Researcher: The target is a response regulator transcription factor from Alphaproteobacteria, possibly a single domain of it: MSVEQKTRVLVIDDDPLILELVSTLLGTLECTVVGSALNGAEGLVLFTEERPDLVLLDFMMPGLSGLETLKKMLEIEPKATVVMLTAVENSAVSDDCILAGAQDFIRKDLPPNDLARRLSDLVNKIRIA

The starting nanobody, numbered sequentially along its chain, is: QVQLQESGGGLVQPGGSLRLSCAASGSISGLIAMGWYRQVPGKERELVATIFGDGFIVFADSARGRFTISRGNAKNTVYLQMNNLKPEDTAVYYCWSLGLRYGLTQTWGQGTQVTVSS

The two are predicted to dock like this:
Amino acid sequence: MSVEQKTRVLVIDDDPLILELVSTLLGTLECTVVGSALNGAEGLVLFTEERPDLVLLDFMMPGLSGLETLKKMLEIEPKATVVMLTAVENSAVSDDCILAGAQDFIRKDLPPNDLARRLSDLVNKIRIA
Amino acid sequence: QVQLQESGGGLVQPGGSLRLSCAASGSISGLIAMGWYRQVPGKERELVATIFGDGFIVFADSARGRFTISRGNAKNTVYLQMNNLKPEDTAVYYCWSLGLRYGLTQTWGQGTQVTVSS
Repeated sequence: MSVEQKTRVLVIDDDPLILELVSTLLGTLECTVVGSALNGAEGLVLFTEERPDLVLLDFMMPGLSGLETLKKMLEIEPKATVVMLTAVENSAVSDDCILAGAQDFIRKDLPPNDLARRLSDLVNKIRIA
Repeated sequence: QVQLQESGGGLVQPGGSLRLSCAASGSISGLIAMGWYRQVPGKERELVATIFGDGFIVFADSARGRFTISRGNAKNTVYLQMNNLKPEDTAVYYCWSLGLRYGLTQTWGQGTQVTVSS
């Protein structure tokens, strides 16, 4: 059922240009970016504070990796919806994330309009569910 | 740097229609999207509609089915056709654009008032 409240999204990526692009594109959709983080540790803090509807989580991060961050988020909230952001096409890596509980993947190296389409589809799915 | 000029706002009775237009000028070669937001005094600005360079369109739920968004011939002008207007559509409507040439840049127009009054 569509409600008046927008989907609340947390974005985690160690690349500040990706954070800016994804957050700006999300701003053109029926959603609210409730936080953004440059690393997994800060992302986990925002996750617990903001309780987002959707997390967009970079796979390749120094320090606490995307996979480790995903696992910790699901320990905190097993029903969390986490979608991985990736620049790589590696099925073995993506299988590990899916087995750990990631909902899906989005390629962050898509052209901006294609990335917006993917983000729009994802946001709409969550609003309907 | 991009500049946006809105026009077409005004006073209309419930059920009426208005057509807003927005012309972009300046450094427009890097624009990837244009659109409309609206703001009621004391509330946050909210999305109405966005159109991307390839024609991909996003509507807010409140606009879906009643509003349409389109581009002009030169692709630096965007139109918002608003039909079946309701009092709750009363707001300042802002044109908005997104560019990706020298980093990610958002630009806002000055706004045009739309008033729907019985």

Modeller: Every structure and binding outcome here is computed rather than measured.

Researcher: What do leucine in place of the binder's Asp54 and arginine in place of its Leu104 together do to affinity?

Modeller: They lower predicted affinity. Asp54, in CDR2, forms a salt bridge with target Arg117, while Leu104, in CDR3, rests against target Glu20, Leu21 and Thr24. The variant has no reliable pose. Losing the salt bridge or forcing a charge against Leu21 could each hurt, but this round cannot separate them.

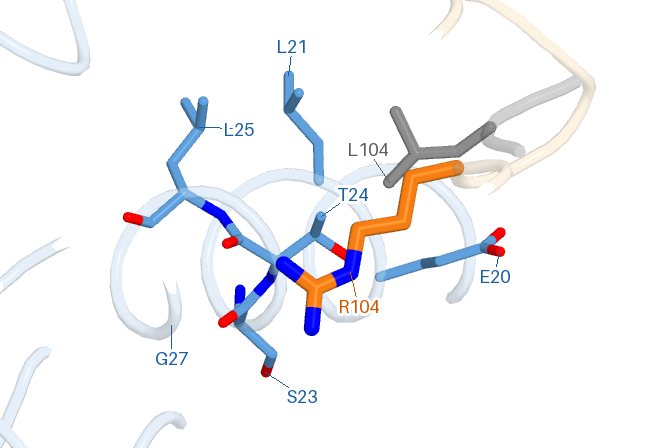
Arginine in place of Leu104, overlaid on the earlier pose near Glu20, Leu21 and Thr24, with the old side chain gray, the new orange and target residues blue. Dashes in these pictures mark polar contacts in a single prediction; the discussion ignores those that don't recur across predictions.

Researcher: Is the variant with valine in place of Leu104 a stronger binder?

Modeller: Yes, it is predicted to be stronger, and becomes the current lead. Valine meets the same target residues, Glu20, Leu21 and Thr24, so the contacts alone don't explain the gain. A shorter hydrophobic side chain may sit more comfortably against this helix.

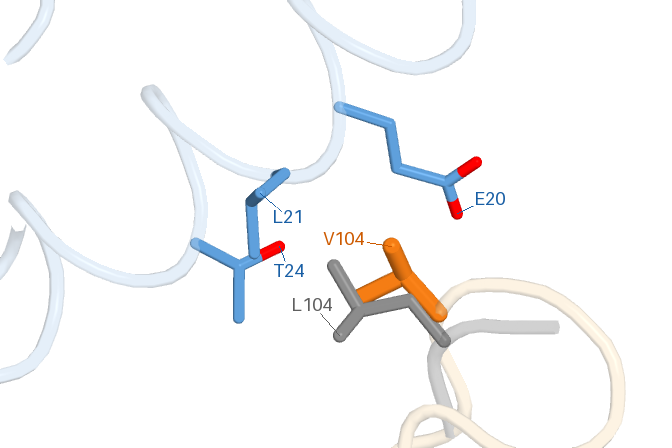
Valine in place of Leu104, beside target Glu20, Leu21 and Thr24.

Researcher: Would asparagine in place of Phe52 bind better or worse than the current lead?

Modeller: Far worse, by prediction. This CDR2 ring lies against target Leu25, Asn113 and Ala116, and with asparagine the binder cannot be placed with confidence. A small amide probably cannot cover that largely nonpolar patch.

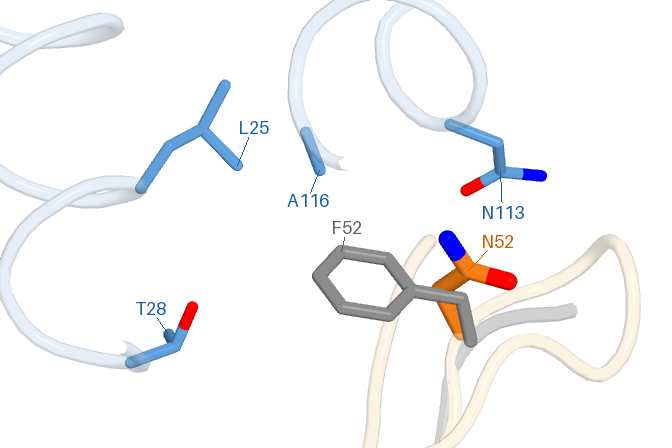
Asparagine in place of Phe52, overlaid on the earlier pose near target Leu25, Asn113 and Ala116.

Researcher: How does histidine in place of Ile32 affect recognition of the target?

Modeller: Predicted recognition suffers. Ile32, in CDR1, leans on target Pro112, and the histidine variant's pose is uncertain. A flat, more polar ring may suit that proline less well than an aliphatic chain.

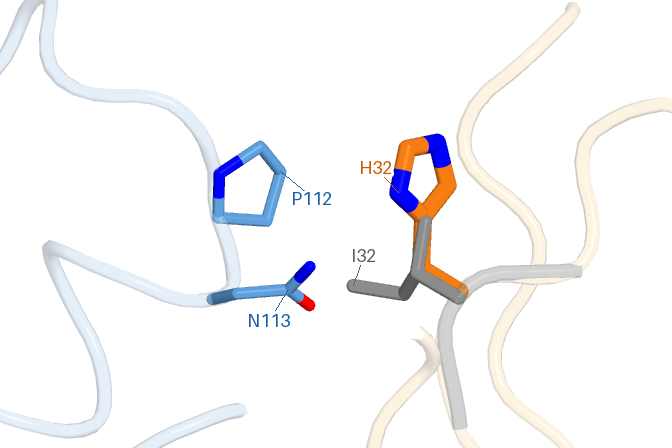
Histidine in place of Ile32, near target Pro112 and Asn113.

Researcher: With aspartate in place of Phe52 and asparagine in place of Asp54, is binding increased, decreased or unchanged?

Modeller: Greatly decreased in the predictions, with no dependable pose. The pair removes both the ring against target Leu25 and the charge that pairs with Arg117. This fits the earlier loss with a polar residue at 52, though neither replacement's share is isolated.

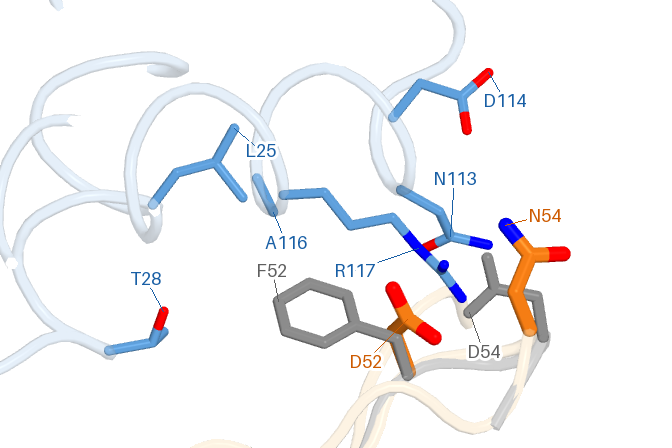
Aspartate in place of Phe52 and asparagine in place of Asp54, overlaid on the earlier pose near target Leu25, Asn113, Ala116 and Arg117.

Researcher: What does asparagine in place of Val104 do to affinity?

Modeller: It sharply lowers predicted affinity. Valine's fit against target Glu20, Leu21 and Thr24 gives way to an unresolved pose. Since leucine and valine both dock there, the position seems to need hydrophobic character as well as modest size.

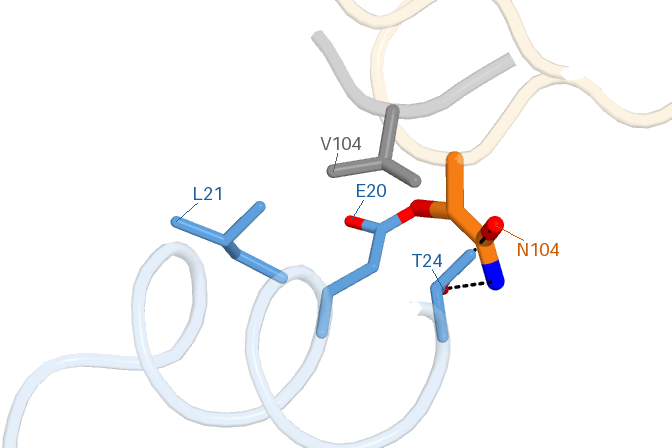
Asparagine in place of Val104, near target Glu20, Leu21 and Thr24.

Researcher: Do leucine in place of Phe56 and isoleucine in place of Leu98 make a stronger binder?

Modeller: No, a much weaker one is predicted. Phe56, in CDR2, covers target Ala116, Arg117 and Ser120, and Leu98, in CDR3, touches Thr24. No trustworthy pose remains. Both positions stay hydrophobic, so shape probably matters, whether through the missing ring, the altered branching or both.

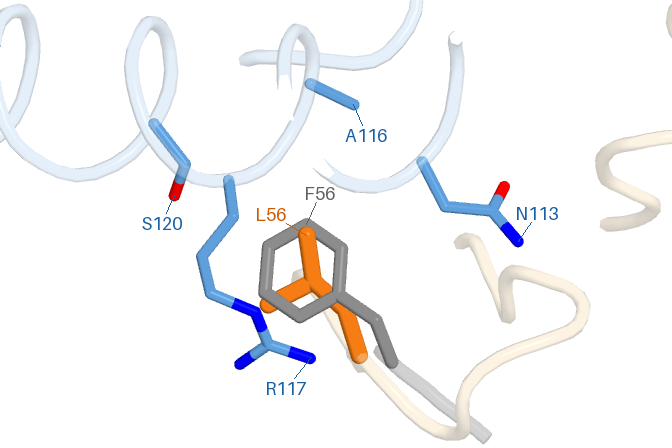
Leucine in place of Phe56, near target Ala116, Arg117 and Ser120.

Researcher: Would leucine in place of Gly53 bind better or worse?

Modeller: Neither; the prediction is about the same, so glycine stays. Like glycine, leucine at this CDR2 position only grazes target Asn113. Elsewhere, binder Leu47 and Thr50 lose touch with target Thr28, and binder Asp61 comes near the like-charged target Glu4. The added bulk appears tolerated but unproductive.

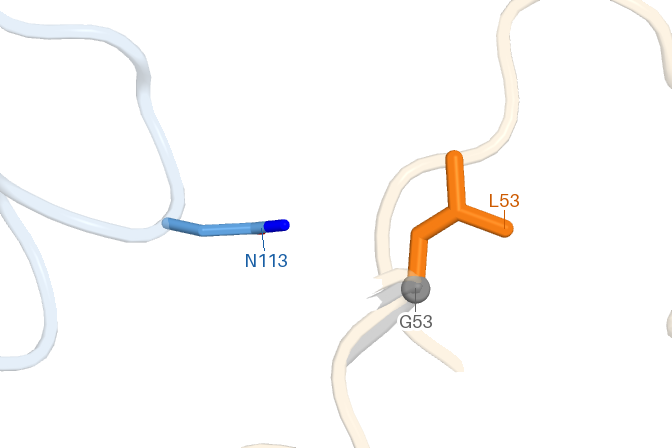
Leucine in place of Gly53, near target Asn113.

Researcher: How does threonine in place of Val58 affect recognition?

Modeller: Predicted recognition improves greatly, making this the current lead. Threonine keeps valine's contact between CDR2 and target Leu29, and adds a hydrogen bond to the backbone of target Thr28. Exchanging a methyl for a hydroxyl preserves the shape while supplying a polar partner, which likely explains the gain.

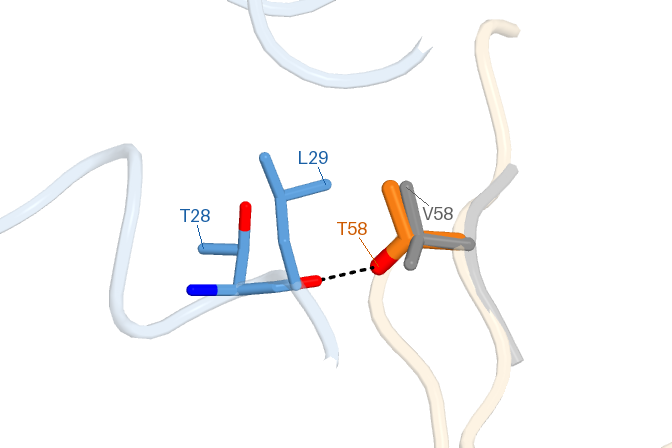
Threonine in place of Val58, beside target Thr28 and Leu29.

Researcher: How would you classify binding with threonine in place of Trp96?

Modeller: As greatly decreased, in the model. Trp96, in CDR3, presses against target Thr28, whereas threonine makes no lasting contact with the target. Binder Gln106 also slips off target Thr24, and binder Asp61 loses its packing against Glu30. The large ring may therefore steady the wider interface.

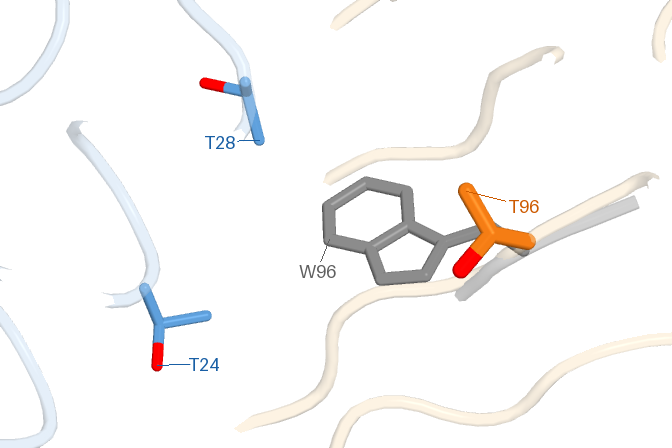
Threonine in place of Trp96, near target Thr24 and Thr28.

Researcher: What does glutamate in place of Gln106 do to affinity?

Modeller: Computed affinity falls steeply. Both side chains at this CDR3 position touch target Thr24, and binder Arg64 even moves away from the like-charged target Arg127, so the contacts don't account for it. A negative charge may be costly where it is partly shielded from water.

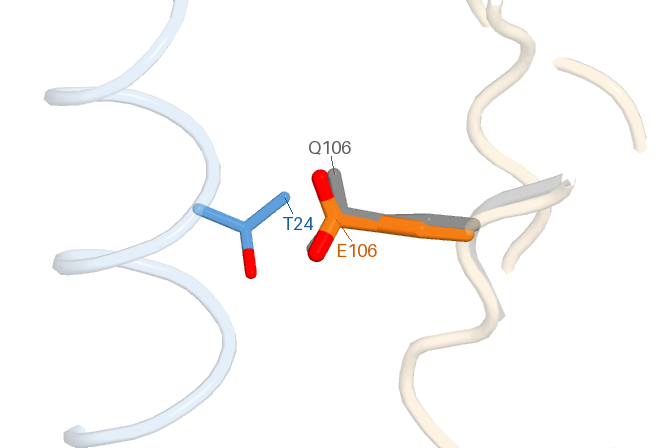
Glutamate in place of Gln106, beside target Thr24.

Researcher: Is the variant with asparagine in place of Gly53 and leucine in place of Ile57 stronger?

Modeller: Yes, it is expected to be stronger, and both replacements enter the current lead. Asn53 hydrogen-bonds to target Asn113, which glycine only brushed, and binder Asp54 is no longer close to the like-charged target Asp114. Neither side chain at 57, also in CDR2, holds a target contact. The new bond is a plausible cause, but neither replacement is tested alone.

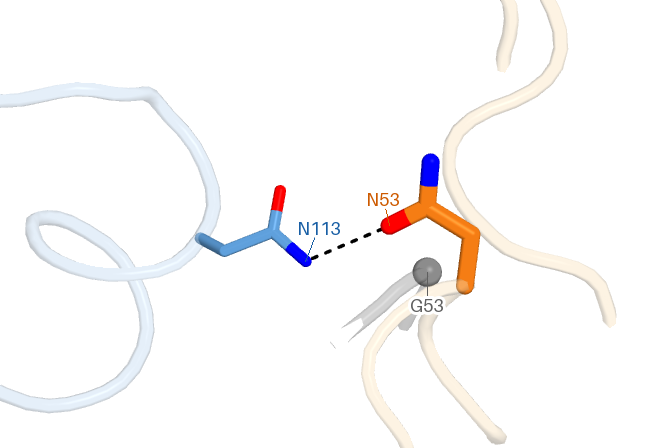
Asparagine in place of Gly53, beside target Asn113.

Researcher: Would leucine in place of the binder's Ile28 bind better or worse?

Modeller: Predicted binding is about the same, and isoleucine stays. Neither side chain at this CDR1 position consistently reaches the target, so the different branching probably has little to act on.

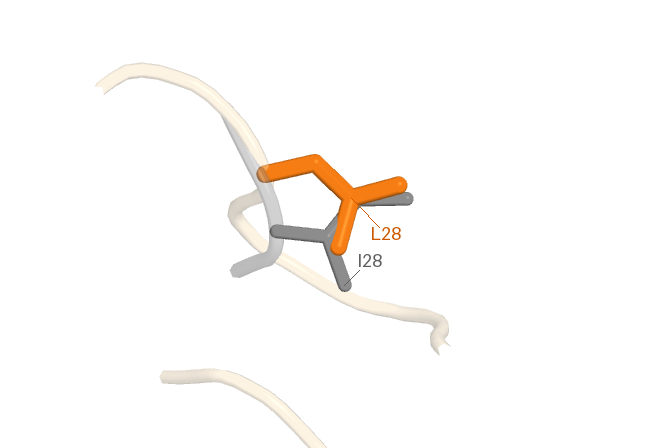
Leucine in place of binder Ile28, with no target residue close enough to draw.

Researcher: How does threonine in place of Arg101 affect recognition?

Modeller: It looks essentially the same in the model, so arginine is kept. Neither residue at this CDR3 position has a stable partner on the target, suggesting that the positive charge contributes little.

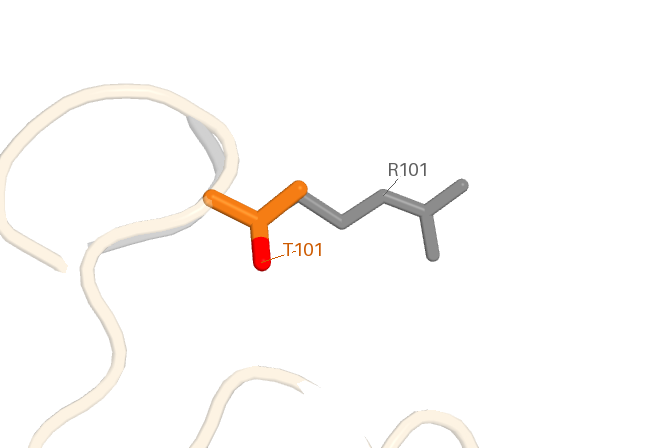
Threonine in place of Arg101, with no target residue close enough to draw.

Researcher: With isoleucine in place of Thr105, is binding increased, decreased or unchanged?

Modeller: Predicted binding is essentially unchanged, and threonine remains. Although its CDR3 neighbours both touch the target, position 105 makes no persistent contact with either side chain, so the extra hydrophobic surface presumably goes unused.

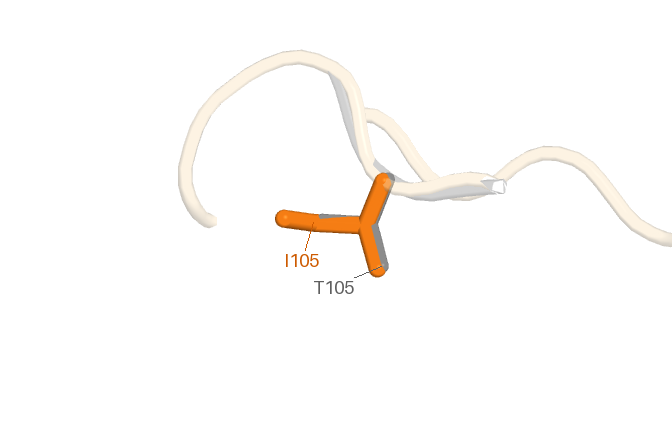
Isoleucine in place of Thr105, with no target residue close enough to draw.

Researcher: Which design is best overall?

Modeller: The one carrying Asn53, Leu57, Thr58 and Val104. It is predicted to bind far better than the starting nanobody, with a confidently modelled interface: QVQLQESGGGLVQPGGSLRLSCAASGSISGLIAMGWYRQVPGKERELVATIFNDGFLTFADSARGRFTISRGNAKNTVYLQMNNLKPEDTAVYYCWSLGLRYGVTQTWGQGTQVTVSS

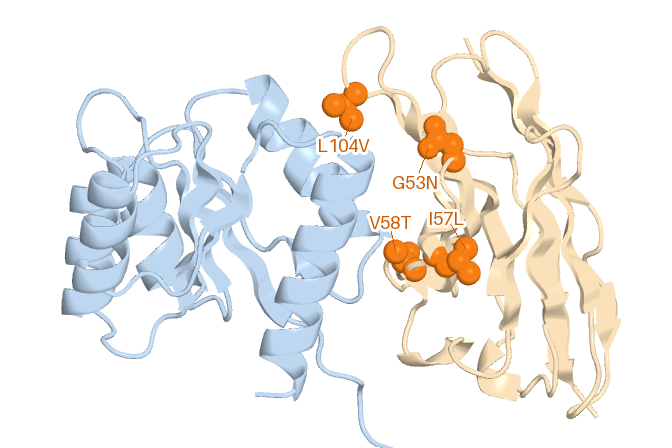
The final complex, with the target pale blue, the binder pale orange and side chains that differ from the start as orange spheres.

Researcher: What does this target want from a binder?

Modeller: The predictions favor nonpolar cover for its helices. On the binder, that means Phe52 against target Leu25, Thr28 and Ala116, Trp96 against Thr28, and a compact valine at 104 against Glu20, Leu21 and Thr24. Phe56 and Leu98 look worth keeping, though they are only changed together.

They also favor well-placed polar groups: above all Thr58 bonding to the target's Thr28 backbone, and probably Asn53 bonding to Asn113. Binder Asp54 and Asp61 form modelled salt bridges with target Arg117 and Arg127, and framework Tyr37 bonds to the backbone of target Gly27.

They disfavor small polar residues at binder positions 52, 96 and 104, histidine at 32 and glutamate at 106. The replacements at binder positions 28, 101 and 105, which lack steady contact with the target, offer no clear predicted gain.